# Changing a nanobody against the transcriptional activator HlyU

The target is HlyU from Roseobacteraceae: MSFLKKLFGGGGGDTASPSTPAETHNGYTIFAEPVKDGGTWRIGARIEKEINGELKSHFMMRADTLQSFDDACKASLDKARMLVDQQGDSIFS

The starting nanobody, numbered sequentially along its chain: QVQLQESGGGLVQPGGSLRLSCAASGFTISSYSHSWVRQAPGEGREWVSYIPWNVGLTYYARSVKGRFTIARDNVKNTLYLLMDSLKSDDTAVYYCARYVNDAGKGPTKIHWGQGTQVTVSS

Predicted complex (target, then binder):
Amino acid sequence: MSFLKKLFGGGGGDTASPSTPAETHNGYTIFAEPVKDGGTWRIGARIEKEINGELKSHFMMRADTLQSFDDACKASLDKARMLVDQQGDSIFS
Amino acid sequence: QVQLQESGGGLVQPGGSLRLSCAASGFTISSYSHSWVRQAPGEGREWVSYIPWNVGLTYYARSVKGRFTIARDNVKNTLYLLMDSLKSDDTAVYYCARYVNDAGKGPTKIHWGQGTQVTVSS
Repeated sequence: MSFLKKLFGGGGGDTASPSTPAETHNGYTIFAEPVKDGGTWRIGARIEKEINGELKSHFMMRADTLQSFDDACKASLDKARMLVDQQGDSIFS
Repeated sequence: QVQLQESGGGLVQPGGSLRLSCAASGFTISSYSHSWVRQAPGEGREWVSYIPWNVGLTYYARSVKGRFTIARDNVKNTLYLLMDSLKSDDTAVYYCARYVNDAGKGPTKIHWGQGTQVTVSS
């Protein structure tokens, strides 16, 4: 258990949580978040924006899956950018 | 009854450390994605850190990356924010936030805790 040991002050922890790409796009924050689907990864992302002092959030998920986690992250960001470009703030309704 | 209760805030000197806790009741913390969000006086809410439920990833605002760590303890059903190298700009009320209805009908909802005050005083 290196992750929890690191959190509670376990010394010498070499294992850090992996960092995946996040992106700011046209005022939206996009977190790549592929969803494990058996032996593959389903395209998924969380999209957020502060509107009128409130944090708004939308979880985008698509049917497409990919074998590589890194490829799924890249595709998830691509799809999320397209979604916000096409629909804007209406994704929060 | 679903509840999020933050604790661990307080007064700390610049360069100091704090551990914030967000105790979850009425639901299993590992089944939902969560964020820490902060609000300084007179300002909007600023996203700080995010932990998805289903992948081993963590995300941080640029202003806190390298100094803050988000974590989840599934045994204690508690979310944490470990804050190191604190600065006066980190002074704010810190909220934990639970995301719901991500795959359901209708919009994503955010359930907020009550908040815990962090004051970094030089």

All structures and shifts in binding described here are computed, not measured.

## Y50F

Binder Y50, in CDR2, lies against target F31, E33 and R46 and hydrogen-bonds to the last two. Changing it to phenylalanine is predicted to diminish binding sharply, leaving no reliable pose. Only the hydroxyl is removed, so its bonds to these charged residues probably anchor the interface.

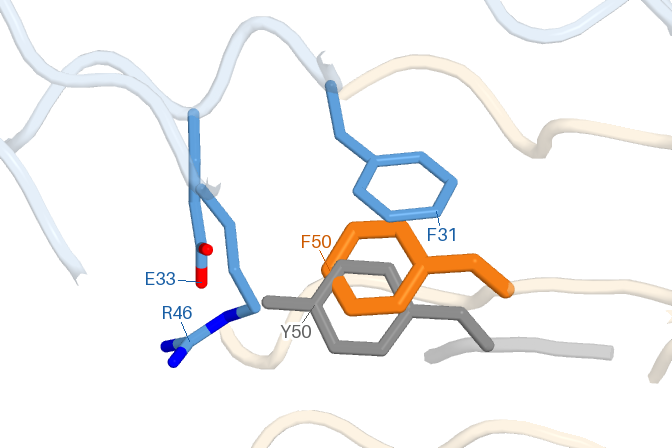
Y50F beside target F31, E33 and R46, with the old side chain gray, the new one orange and target residues blue. Each close-up shows one of several predicted models, with close polar atoms joined by dashes; the discussion ignores those that don't recur across predictions.

## Y59H

In CDR2, Y59 rests on target T20 and F31 and hydrogen-bonds to the A32 backbone. With histidine here, predicted affinity decreases. H59 keeps all these contacts, so they do not explain the loss, though the smaller, more polar ring may cover this patch less well.

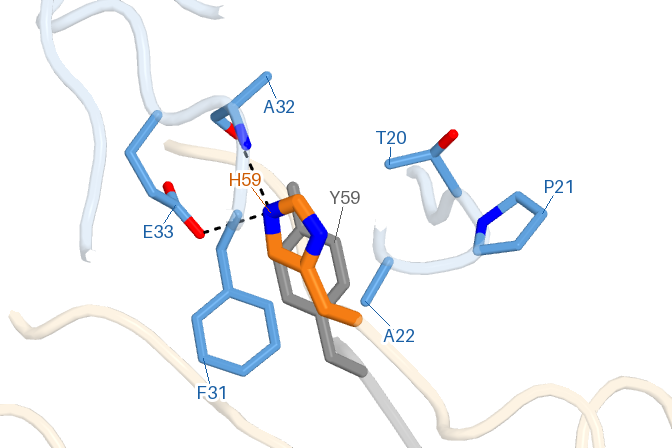
Y59H with target T20, F31, A32 and their neighbors.

## Y59W+D102V+I110W

This candidate enlarges Y59 and changes two CDR3 residues: D102, which forms a salt bridge with target R46 and touches F59, and I110, which meets target L55. It is far less likely to bind, by the model. No dependable structure emerges. Crowding by the tryptophans or loss of the charge pair could be responsible.

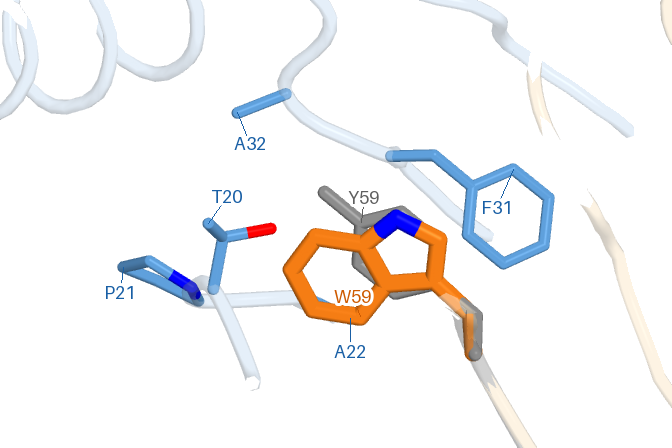
Y59W laid onto the earlier design's pose, near target T20, F31 and A32.

## P52R+T58Y+D102W

In CDR2, P52 sits against target E33 and T58 grazes target S17 and P18, while D102 in CDR3 pairs with target R46. Replacing all three with bulkier residues is expected to hurt greatly. The complex cannot be placed with confidence. The added volume may not fit, but no single change can be blamed.

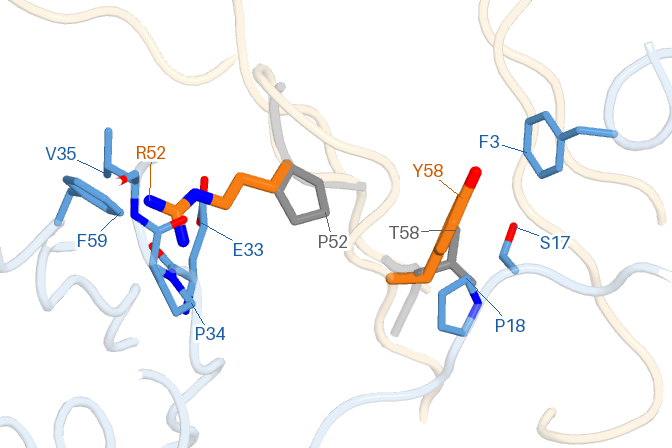
P52R and T58Y overlaid on the earlier pose, near target S17, P18 and E33.

## W53R

W53 in CDR2 only brushes target E33. Arginine is predicted to boost binding, and this candidate replaces the starting design as the current lead. R53 forms a salt bridge with target E33 and leans on F59. These gains plausibly outweigh repulsion from the target's nearby R46.

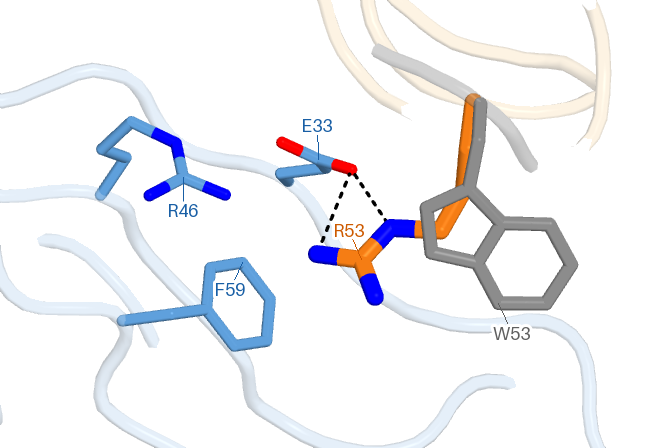
W53R with target E33, R46 and F59.

## V55L

The CDR2 residue V55 makes glancing contact with target W41. The leucine candidate is predicted to bind more weakly than the current lead. L55 finds no stable partner, and binder R53 loses its contacts with target E33 and F59, suggesting that leucine unsettles the loop.

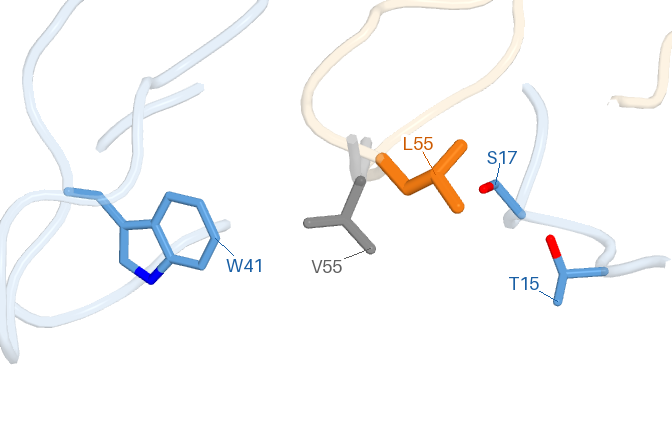
V55L with target T15, S17 and W41.

## G56Q+D102E+I110V

In the current lead, the backbone of CDR2's G56 hydrogen-bonds to target S17, D102 skims target F59, and I110 rests on target L55. Predicted affinity decreases when all three change. The new side chains make faint contact at most, and binder R53 loses its salt bridge. Gains elsewhere, including CDR3 contacts with target H58 and F92, apparently do not compensate.

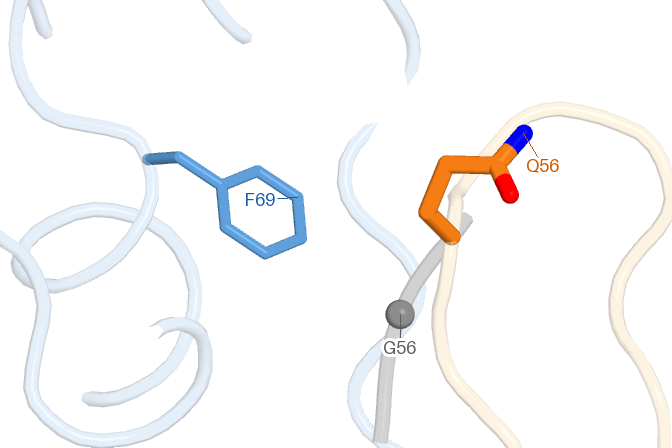
G56Q with target F69.

## Y50I+P52K+P107Y

Binder Y50 and P52 both meet target E33, and P107 in CDR3 touches target S93. Changing them together is predicted to diminish binding severely. There is no trustworthy pose to inspect. Given Y50F, losing the tyrosine's hydrogen bonds may be enough, although removing two prolines could also loosen the loops.

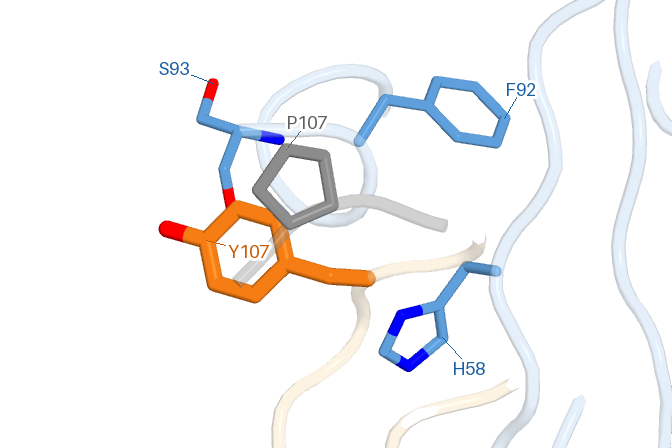
P107Y placed on the earlier pose, near target H58, F92 and S93.

## G56N

Binder G56 has no side chain and reaches target S17 through its backbone. Asparagine is expected to help, and the current lead becomes W53R+G56N. N56 hydrogen-bonds to target S17, while binder N54 and V55 take up contacts with target E33 as R53 loses its salt bridge. The benefit may come from both the short polar side chain and the rearranged loop.

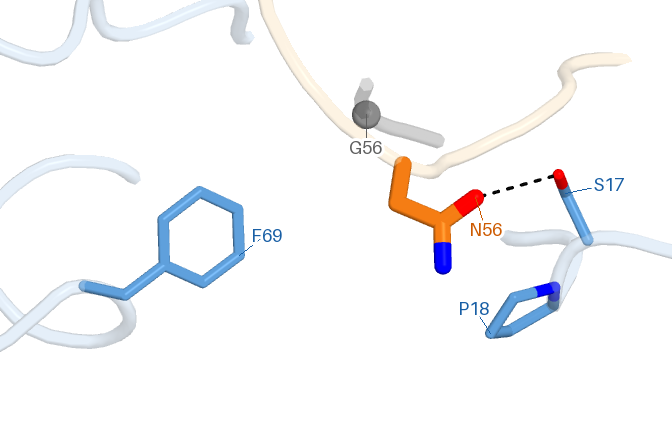
G56N with target S17, P18 and F69.

## V55L on W53R+G56N

Binder V55 now nestles against target E33, P34 and F69. With leucine in this setting, predicted affinity decreases. L55 touches target E33 and W41 instead, and binder N54 lets go of target E33 and V35. Once more, leucine seems to disturb its neighbors.

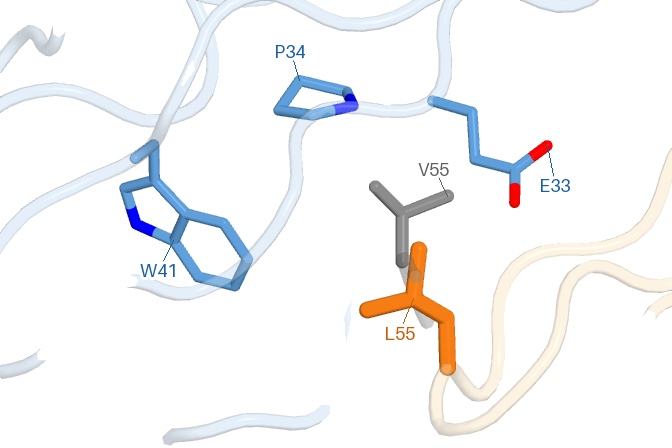
V55L near target E33, P34 and W41, with the old binder laid onto the new pose.

## V55I

The same valine, against target E33, P34 and F69, becomes isoleucine. Predicted binding is about the same, and the current lead keeps valine. I55 preserves all three contacts, although binder S33 and N54 lose some of theirs. Valine and isoleucine both branch at the beta carbon, a shape that may fit here better than leucine's.

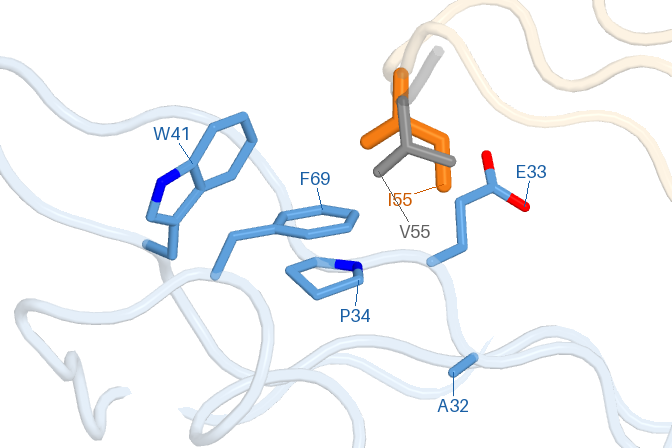
V55I with target A32, E33, P34, W41 and F69.

## L57R+Y99P+D102E

L57 in CDR2 touches target F69. In CDR3, Y99 lies across target R46, E48 and S57, hydrogen-bonding to E48, and D102 pairs with target R46. The triple candidate is predicted to bind far more weakly, with no convincing pose. Proline is a reasonable suspect, since it removes a well-connected ring and constrains the backbone, but its effect is not isolated.

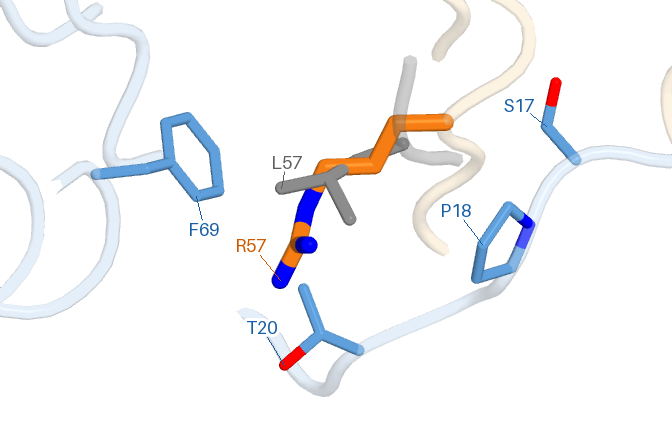
L57R superimposed on the earlier pose, near target S17, P18, T20 and F69.

## I110Q

In the current lead, I110 of CDR3 only lightly touches target L55 and S57. Glutamine makes the nanobody much less likely to bind, by the model, and its placement becomes uncertain. Such light contacts do not explain so large a loss. Perhaps a nonpolar side chain here supports the shape of CDR3.

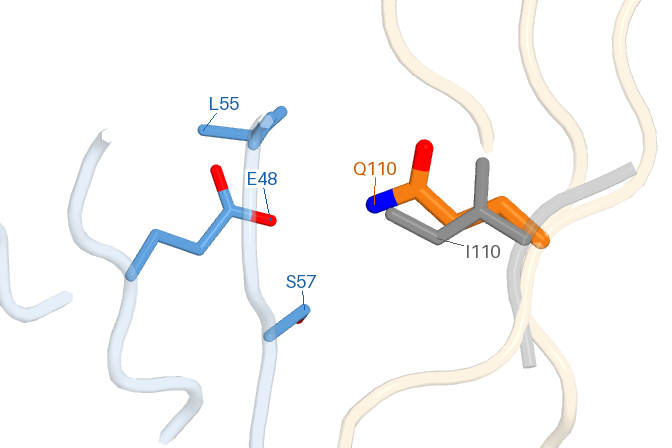
I110Q set on the earlier pose, near target E48, L55 and S57.

## N56D

Binder N56, hydrogen-bonded to target S17, becomes the similarly sized aspartate. Predicted affinity is essentially unchanged, so asparagine stays. D56 keeps the bond, suggesting that short reach and hydrogen bonding matter more here than charge.

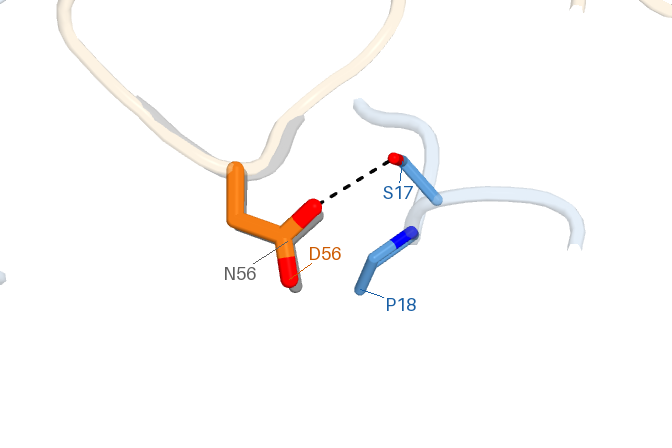
N56D with target S17 and P18.

## Y50D+P52V+Y59F

These three CDR2 residues together cover target T20 to A22, F31, E33 and R46, and both tyrosines make hydrogen bonds. The combined change is expected to hurt badly and yields no credible pose. D50 would remove a ring and bring negative charge close to target E33, a plausible cause, though the other changes may contribute.

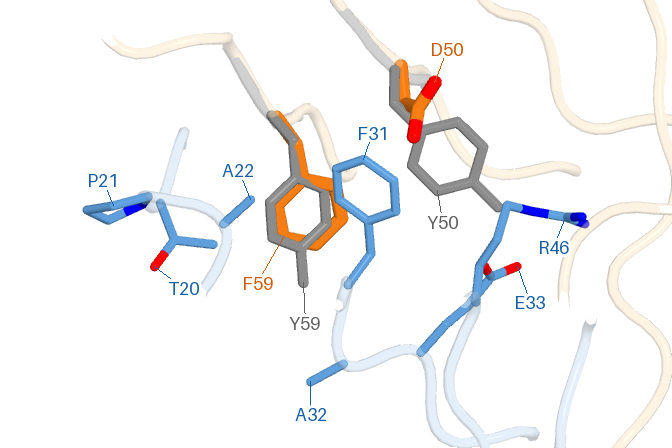
Y59F and Y50D laid onto the earlier pose, near target T20, F31, A32, E33 and R46.

## N54D+D102P+A103N

N54 in CDR2 hydrogen-bonds to target E33 and touches V35. In CDR3, D102 forms a salt bridge with target R46, and A103 grazes target M61. Predicted affinity increases, and all three changes join the current lead.

None of the new residues holds a steady target contact. Instead, binder N101 gains a hydrogen bond to target R46, and framework A71 and Y80 meet target F3 and L7, respectively. The effect seems indirect, perhaps through loop shape, and cannot be assigned to any one change.

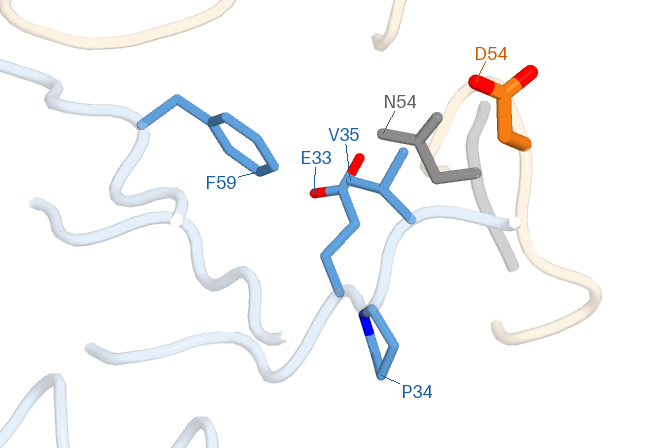
N54D with target E33, P34, V35 and F59.

## L57R

Binder L57, resting on target F69, now becomes arginine on its own. The change is expected neither to help nor to hurt, and leucine stays. R57 touches target F69 and T20, while binder A71 loses target F3. Arginine's long hydrocarbon stem may stand in for leucine, which suggests that the earlier L57R+Y99P+D102E loss owed more to its other changes.

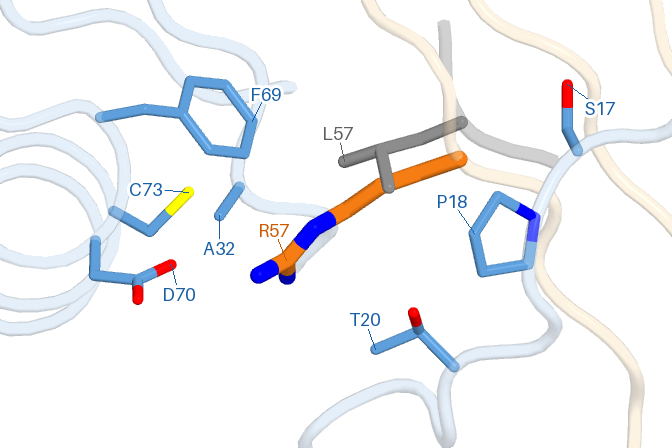
L57R with target T20, F69 and surrounding residues.

## What HlyU wants from a binder

The best design carries W53R+N54D+G56N+D102P+A103N. It has a confidently modelled interface and is predicted to bind far more tightly than the start.

Its sequence: QVQLQESGGGLVQPGGSLRLSCAASGFTISSYSHSWVRQAPGEGREWVSYIPRDVNLTYYARSVKGRFTIARDNVKNTLYLLMDSLKSDDTAVYYCARYVNPNGKGPTKIHWGQGTQVTVSS

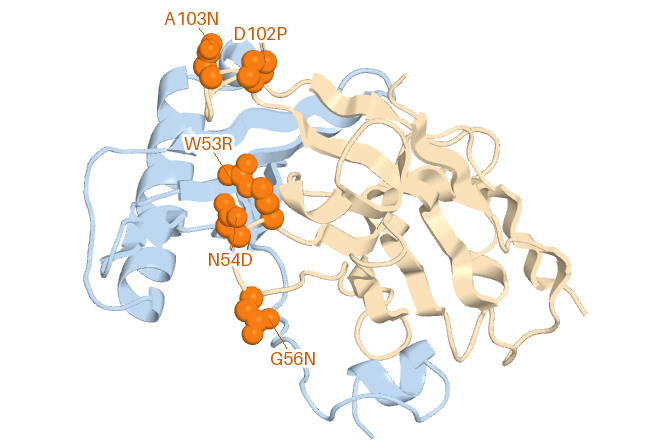
The final complex, with the target pale blue, the binder pale orange and side chains that differ from the start as orange spheres.

The predictions favor a core of binder tyrosines, whose rings pack while offering hydrogen bonds. Y50 engages target F31, E33 and R46, Y59 covers target T20 and F31, and Y99 reaches target E48. The evidence is strongest for Y50 and weakest for Y99, which is never changed alone.

Around this core, they favor arginine over tryptophan at binder position 53, a beta-branched residue at 55, a short hydrogen-bonding residue at 56 facing target S17, and isoleucine at 110 beside target L55. Position 57 accepts leucine or arginine. The salt bridge from binder D102 is dispensable in at least one combination, where N101 bonds to target R46.

The changes to avoid, by these predictions, are removing the Y50 hydroxyl and placing histidine at 59, leucine at 55 or glutamine at 110. Adding several bulky side chains at once also fares poorly. The predicted gains come from adjusting the loops around the tyrosines while leaving those rings in place.